Side-chain swaps in a minibinder against a Micrococcus family I36 peptidase inhibitor

The site on this peptidase inhibitor family I36 protein from Micrococcus posed a problem of mixed chemistry. Its strands and loops presented aromatic and aliphatic side chains among polar ones and exposed backbone groups, so a binder had to cover greasy surface while supplying partners for the polar atoms it buried. All structures and binding outcomes described here came from computation, not from measurement.

Target sequence: MSLSKRIFAGAVTLSLLGGGVAAAQAASPTLCPSNRVCLFDHQDYVGLLGYRQGGGGLVNISSGANDKMSSWSNKTGSHGAWYANQNGGGGCYTMHPNTNNRYVGILFNDQASSWRTDRSC

Starting binder sequence: VKYDFKNITIKQIKEILSSPELIEEFMKQMKESGQSGFESPNPEYQRDQVIQQLKNALKKKEQ

In silico complex, binder last:
Amino acid sequence: MSLSKRIFAGAVTLSLLGGGVAAAQAASPTLCPSNRVCLFDHQDYVGLLGYRQGGGGLVNISSGANDKMSSWSNKTGSHGAWYANQNGGGGCYTMHPNTNNRYVGILFNDQASSWRTDRSC
Amino acid sequence: VKYDFKNITIKQIKEILSSPELIEEFMKQMKESGQSGFESPNPEYQRDQVIQQLKNALKKKEQ
Repeated sequence: MSLSKRIFAGAVTLSLLGGGVAAAQAASPTLCPSNRVCLFDHQDYVGLLGYRQGGGGLVNISSGANDKMSSWSNKTGSHGAWYANQNGGGGCYTMHPNTNNRYVGILFNDQASSWRTDRSC
Repeated sequence: VKYDFKNITIKQIKEILSSPELIEEFMKQMKESGQSGFESPNPEYQRDQVIQQLKNALKKKEQ
């Protein structure tokens, strides 16, 4: 129980504490391999949909992963882009090098239908 | 002014895009409302991303 718990001399923090701890430990794209660009189904890098090396041209997202992306990670030194429609159609959104996006926003989530890892928009 | 991100209008988007100060205010409100999860070691990328989002939203609404 808690830390009410003062008797608990050495404590704590751990479990405990500090409000900032939980927020600071929020999501990390650990499931995205090094030197890859990764798309995730949910916020905070949850539900890996797939990943590609940098330098890849435009491809459509598979039907099982289409219109699901809510977060992404670009662990490459290359720009990439995702698109709202297949075949590079619709709005285009840059995935900057060495950049993560833990939530693309309510207006843009669940739209990604094609993407590339070889250039920005 | 406080933006309703689900219902932002074409007029509001054009107004924001026309003013550096309104872009900065929009960025601030996006972060405060949890509508921006963009994390980059290069802080200039955040502004580029927001401008791109606004232009894409405008294009979609004008379809």

The 63-residue binder met the target through a loop and its third helix. The loop, from Gln35 to Ser40, hydrogen-bonded to the target backbone at Asn100 to Tyr103 and at Ile106. The helix lay against target Gly91 to Pro97 and Phe108. Each variant was built from, and compared with, the best design up to that point, called the parent.

The first variant carried alanine in place of Phe5, leucine in place of Gly34, alanine in place of Phe38 and lysine in place of Glu39, and it scored far below the parent. No reliable complex was predicted. Binder Phe5 and Gly34 had been peripheral, but Phe38 had packed against target Trp72, His96, Thr99 and Asn101, and Glu39 had formed a salt bridge with target Arg102. Lost packing and charge reversal were both plausible causes, though they could not be separated.

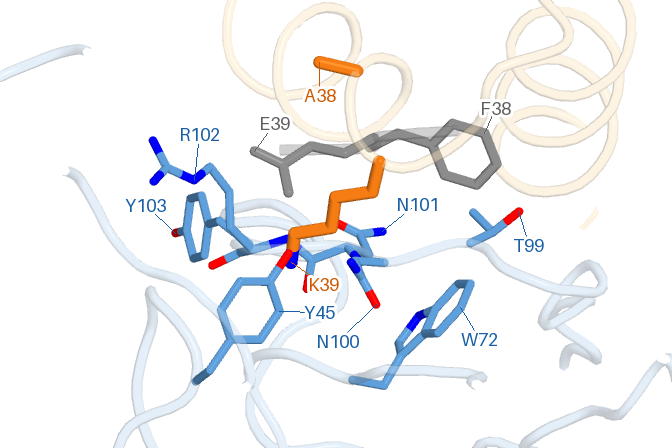
Lysine in place of Glu39 and alanine in place of Phe38, overlaid on the parent's pose near target Trp72 and Arg102, with old side chains gray, new ones orange and target residues blue. Only one of the repeated predictions is pictured each time, with dashes for its possible hydrogen bonds; the description keeps to bonds found in a majority of the models.

With phenylalanine in place of binder Ser36, predicted affinity decreased sharply. The serine had only grazed target Tyr103, and the variant had no dependable docking arrangement. So light a contact did not explain the loss.

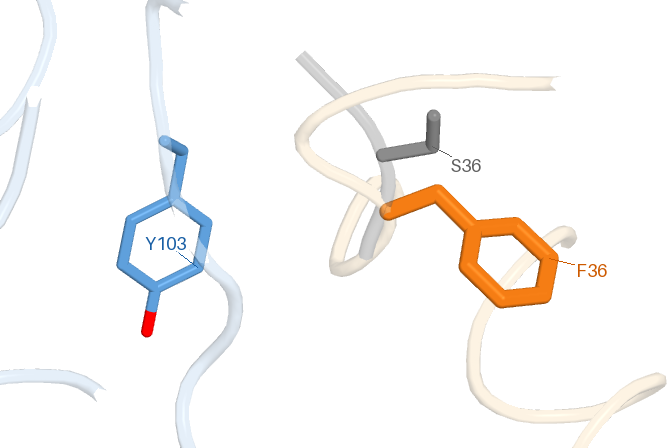
Phenylalanine in place of Ser36, beside target Tyr103.

A variant with serine in place of Glu39, arginine in place of Tyr45, proline in place of Gln53 and aspartate in place of Asn56 greatly underperformed in silico. Its placement was uncertain. Besides Glu39, it altered helix residues that had covered target His96 and Pro97 (binder Tyr45), Tyr93 and Phe108 (Gln53), and Gly91 and Tyr93 (Asn56). Proline tends to disrupt helices, but no swap could be singled out.

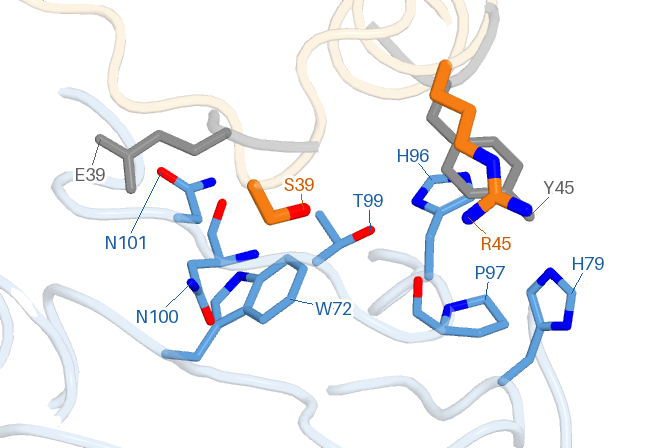
Serine in place of Glu39 and arginine in place of binder Tyr45, overlaid on the parent's pose near target His96, Pro97 and Asn100.

Glutamate in place of binder Pro41 was predicted to impair binding severely, and no convincing complex emerged. The proline had made only marginal contact with target Asn98. Its ring may have mattered more for restraining the backbone just beyond the binding loop.

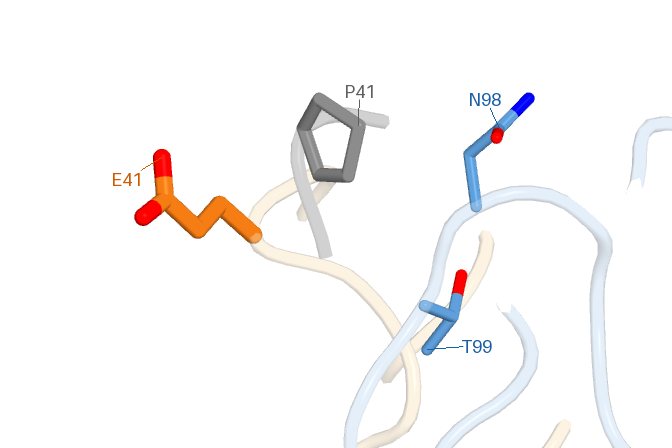
Glutamate in place of Pro41, overlaid on the parent's pose near target Asn98 and Thr99.

Glutamate in place of both Gln12 and Asp48 outperformed the parent in silico. Position 12, in the first helix, had no persistent target contact before or after. In the third helix, Asp48 had scarcely reached target His96, whereas Glu48 packed against it and formed a hydrogen bond. Binder Gln49 also gained a hydrogen bond to the backbone of target Thr94. The extra methylene plausibly brought the carboxylate within range, although neither swap was tested alone. Both were carried forward.

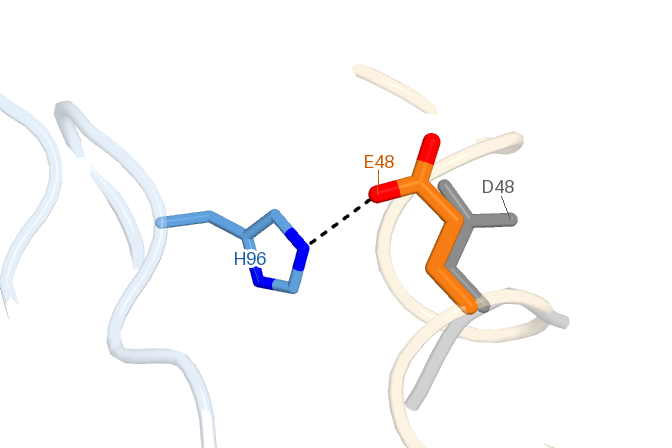
Glutamate in place of Asp48, beside target His96.

Threonine in place of binder Phe5 was far inferior by the score. Both side chains only brushed the target near Leu107, yet binder Gln35 lost its packing and hydrogen bond with target Ile106, and Phe38 lost its backbone hydrogen bond to target Asn101. This suggested that the phenylalanine supported the binding loop indirectly.

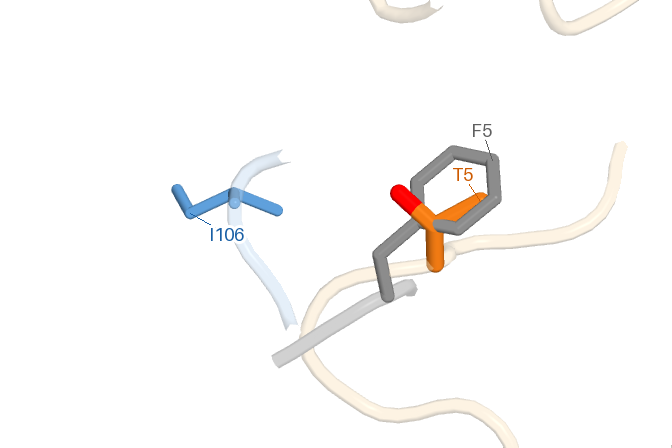
Threonine in place of Phe5, near target Ile106.

Predicted affinity decreased with glutamate in place of Gln52, in the third helix. The glutamate kept the hydrogen bonds to the backbone and side chain of target Thr94 and added packing on Tyr93 and Thr94, but binder Gln49 lost its bond to Thr94. That loss, or the cost of partly burying a charge, may have outweighed the added packing.

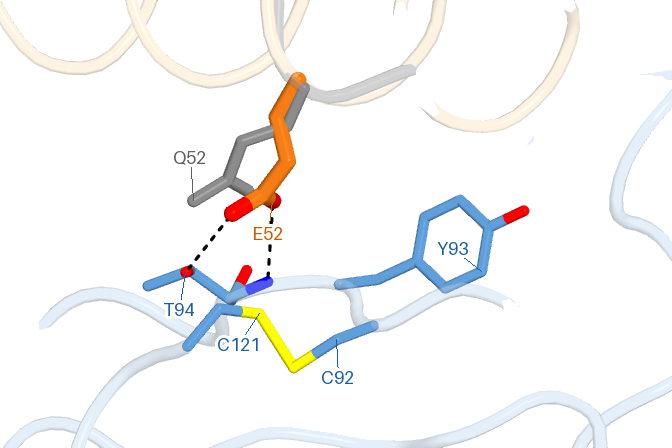
Glutamate in place of Gln52 near target Tyr93 and Thr94, with the parent overlaid on the variant's pose.

Leucine in place of Phe38 scored far above the parent. The leucine still packed against target Trp72, Thr99 and Asn101 and kept the backbone hydrogen bond to Asn101, but no longer reached His96. Binder Gln49 gained a hydrogen bond to Asn101, while Ser40 lost hold of target Thr99 and binder Tyr45 left target Pro97. Since the interface improved in silico despite these losses, the smaller, branched side chain probably fitted the space better than the ring. This variant became the parent.

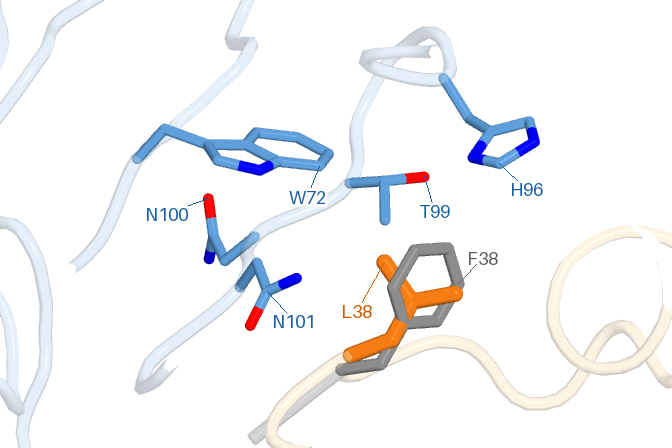
Leucine in place of Phe38, among target Trp72, His96, Thr99 and Asn101.

Aspartate in place of Gln35 underperformed by a wide margin in silico and could not be docked with confidence. The glutamine had packed on target Ile106 and hydrogen-bonded to its backbone. The shorter, charged side chain apparently could not stand in for it in this parent.

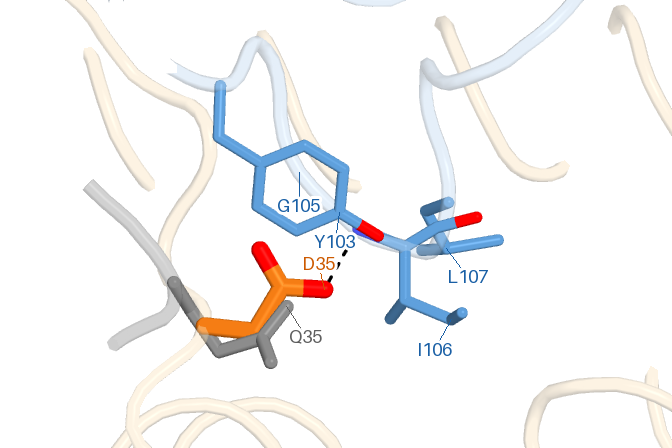
Aspartate in place of Gln35, near target Gly105 and Ile106.

Aspartate in place of binder Tyr45 caused a large decrease in predicted affinity, leaving the binding mode unresolved. The tyrosine had rested on target His96, and a small carboxylate presumably could not replace the ring's broad packing surface.

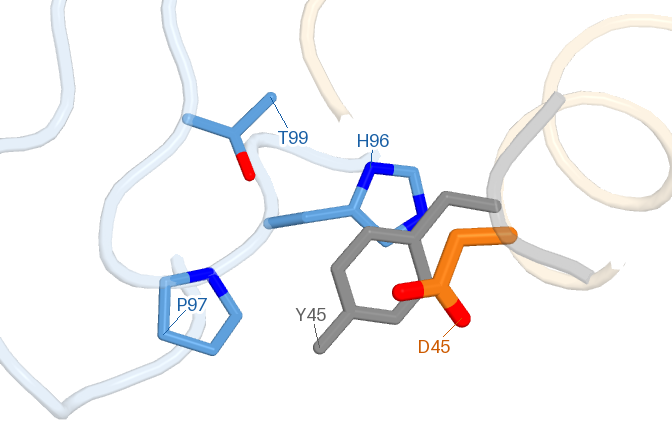
Aspartate in place of binder Tyr45, overlaid on the parent's pose near target His96 and Pro97.

Tyrosine in place of Phe26, aspartate in place of Gln35, phenylalanine in place of Ser36 and valine in place of Gln49 were together predicted to improve binding. Position 26, in the second helix, remained without steady target contact. Asp35 kept the hydrogen bond to the backbone of target Ile106 and packed on both Gly105 and Ile106, while Phe36 lightly touched target Arg102 and Tyr103. Val49 gave up the bond to target Asn101 and skimmed His96, and binder Ala57 regained the packing on target Phe108 seen at the start.

All four swaps were carried forward, and none could be credited individually. Asp35 and Phe36 had each scored far below an earlier parent when introduced alone, so their effects evidently depended on the surrounding sequence.

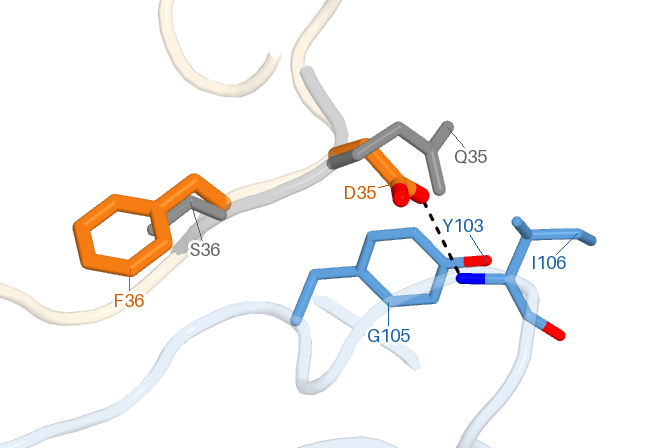
Aspartate in place of Gln35 and phenylalanine in place of Ser36, near target Tyr103, Gly105 and Ile106.

Tryptophan in place of Asn56 was greatly inferior by the score. The indole kept contact with target Gly91 and Tyr93 and spread onto Ala84, Gly90 and Phe108, and binder Leu38, Glu48 and Gln52 also gained contacts. However, the asparagine's hydrogen bond to the backbone of target Cys92 disappeared, as did the packing of binder Ala57 on Phe108. Broader contact seemingly did not make up for that specific polar pairing and the close fit of the helix.

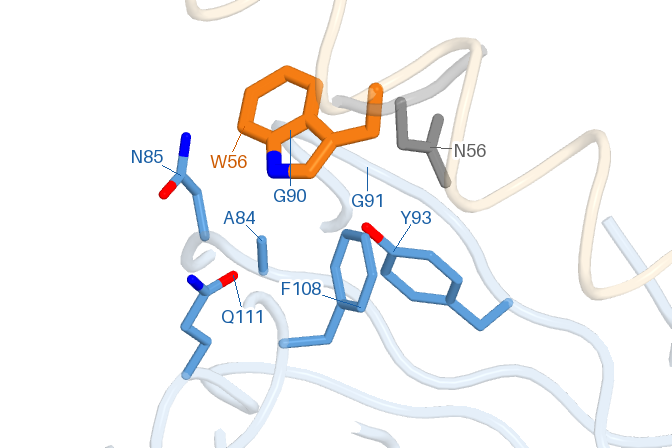
Tryptophan in place of Asn56, among target Ala84, Gly91, Tyr93 and Phe108.

Glutamate in place of binder Lys59 left predicted affinity essentially unchanged. Neither residue made lasting contact with the target, consistent with indifference to charge at this end of the third helix. The parent was retained.

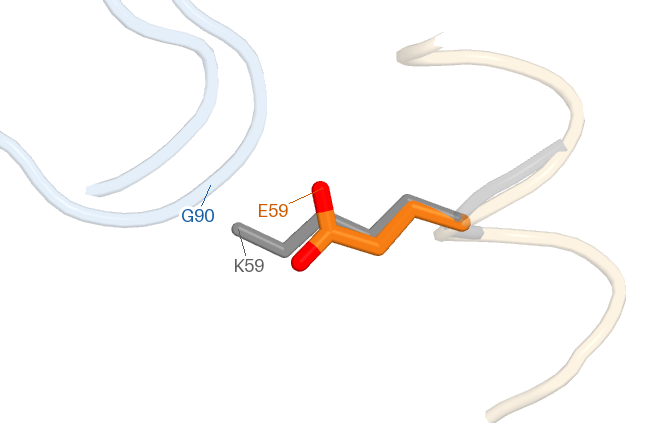
Glutamate in place of Lys59, with target Gly90.

Arginine in place of Glu39 scored far below the parent and gave no trustworthy complex. The glutamate had hydrogen-bonded to target Tyr45, paired backbone to backbone with Asn100, and packed on Asn100 and Arg102. Arginine probably lost the bond to the tyrosine while bringing a positive charge close to Arg102.

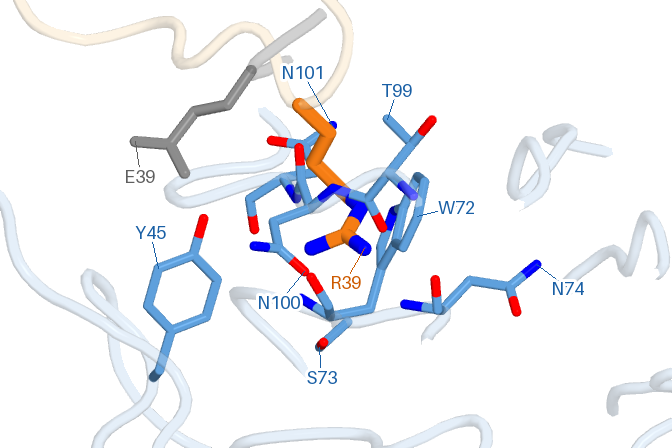
Arginine in place of Glu39, overlaid on the parent's pose near target Tyr45, Asn100 and Asn101.

Glutamine in place of Glu39, glutamate in place of Tyr45, tyrosine in place of Gln53 and leucine in place of Asn56 were jointly predicted to impair binding heavily. No well-defined complex was obtained. The swaps removed the negative charge near target Arg102, the ring on His96, and the amides bonded to the backbones of Val104 and Cys92. Any of these could have contributed.

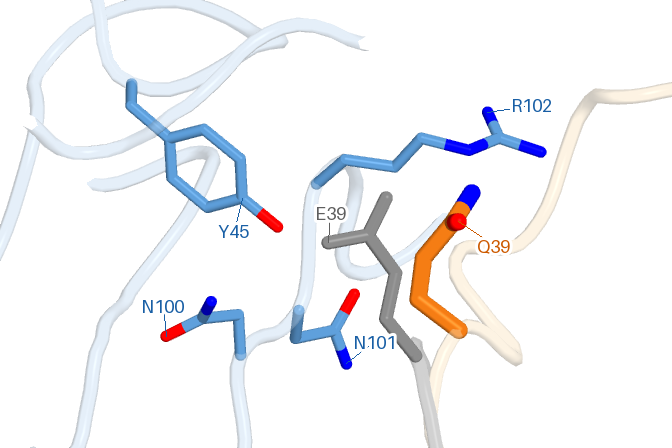
Glutamine in place of Glu39, overlaid on the parent's pose near target Tyr45, Asn100 and Arg102.

Lysine in place of Ile8, combined with methionine in place of Glu48, strongly underperformed in silico. Position 8 stayed at the fringe of target Leu107. Met48 packed on target Thr94 and His96 but lacked the glutamate's hydrogen bond to His96, and binder Ala57 lost contact with target Phe108. The missing bond was a likely contributor, though an effect of Lys8 could not be excluded.

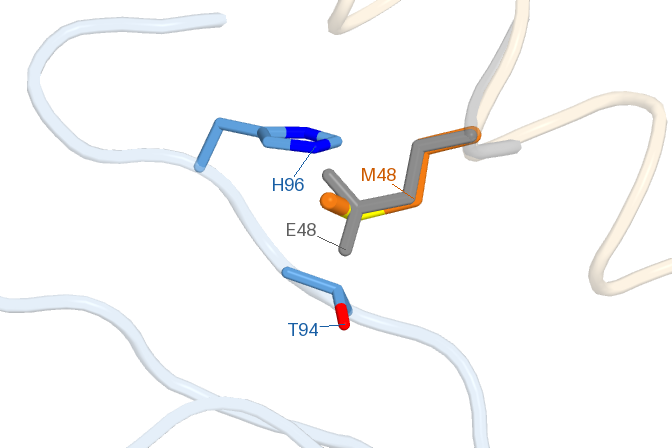
Methionine in place of Glu48, near target Thr94 and His96.

The best design overall differed from the start by Glu12, Tyr26, Asp35, Phe36, Leu38, Glu48 and Val49. It was far superior to the start by the score, and its interface was predicted with confidence.

Final binder sequence: VKYDFKNITIKEIKEILSSPELIEEYMKQMKESGDFGLESPNPEYQREVVIQQLKNALKKKEQ

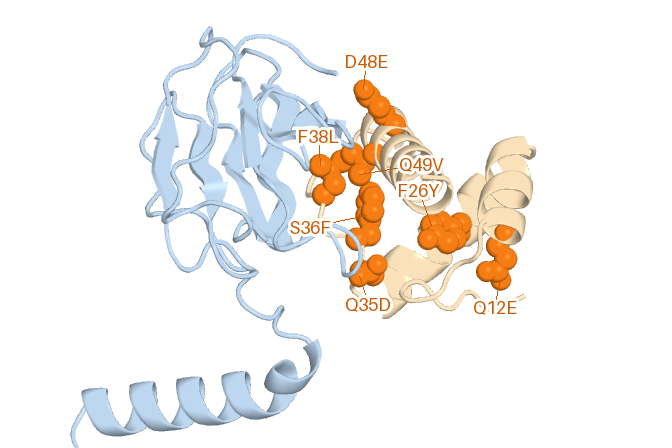
The final complex, with the target pale blue, the binder pale orange and side chains that differ from the start as orange spheres.

In the binding loop, the predictions favored leucine over phenylalanine at position 38, against target Trp72, Thr99 and Asn101, and glutamate at 39, beside target Tyr45 and Arg102. Gly37 and Glu39 supplied backbone pairing with the target strand. Position 35 called for a polar partner for the backbone of target Ile106, with aspartate accepted only alongside other swaps.

In the third helix, the predictions favored binder Tyr45 for packing on target His96 and Glu48 for hydrogen bonding to it. Neutral amides at 52, 53 and 56 bonded to the target backbone at Thr94, Val104 and Cys92, and Ala57 sat against target Phe108, although positions 53 and 57 were never varied alone. The predictions disfavored a positive charge at 39, an acid at 45 or 52, a bulky ring at 56, and replacement of Phe5 or Pro41 despite their slight contact with the target.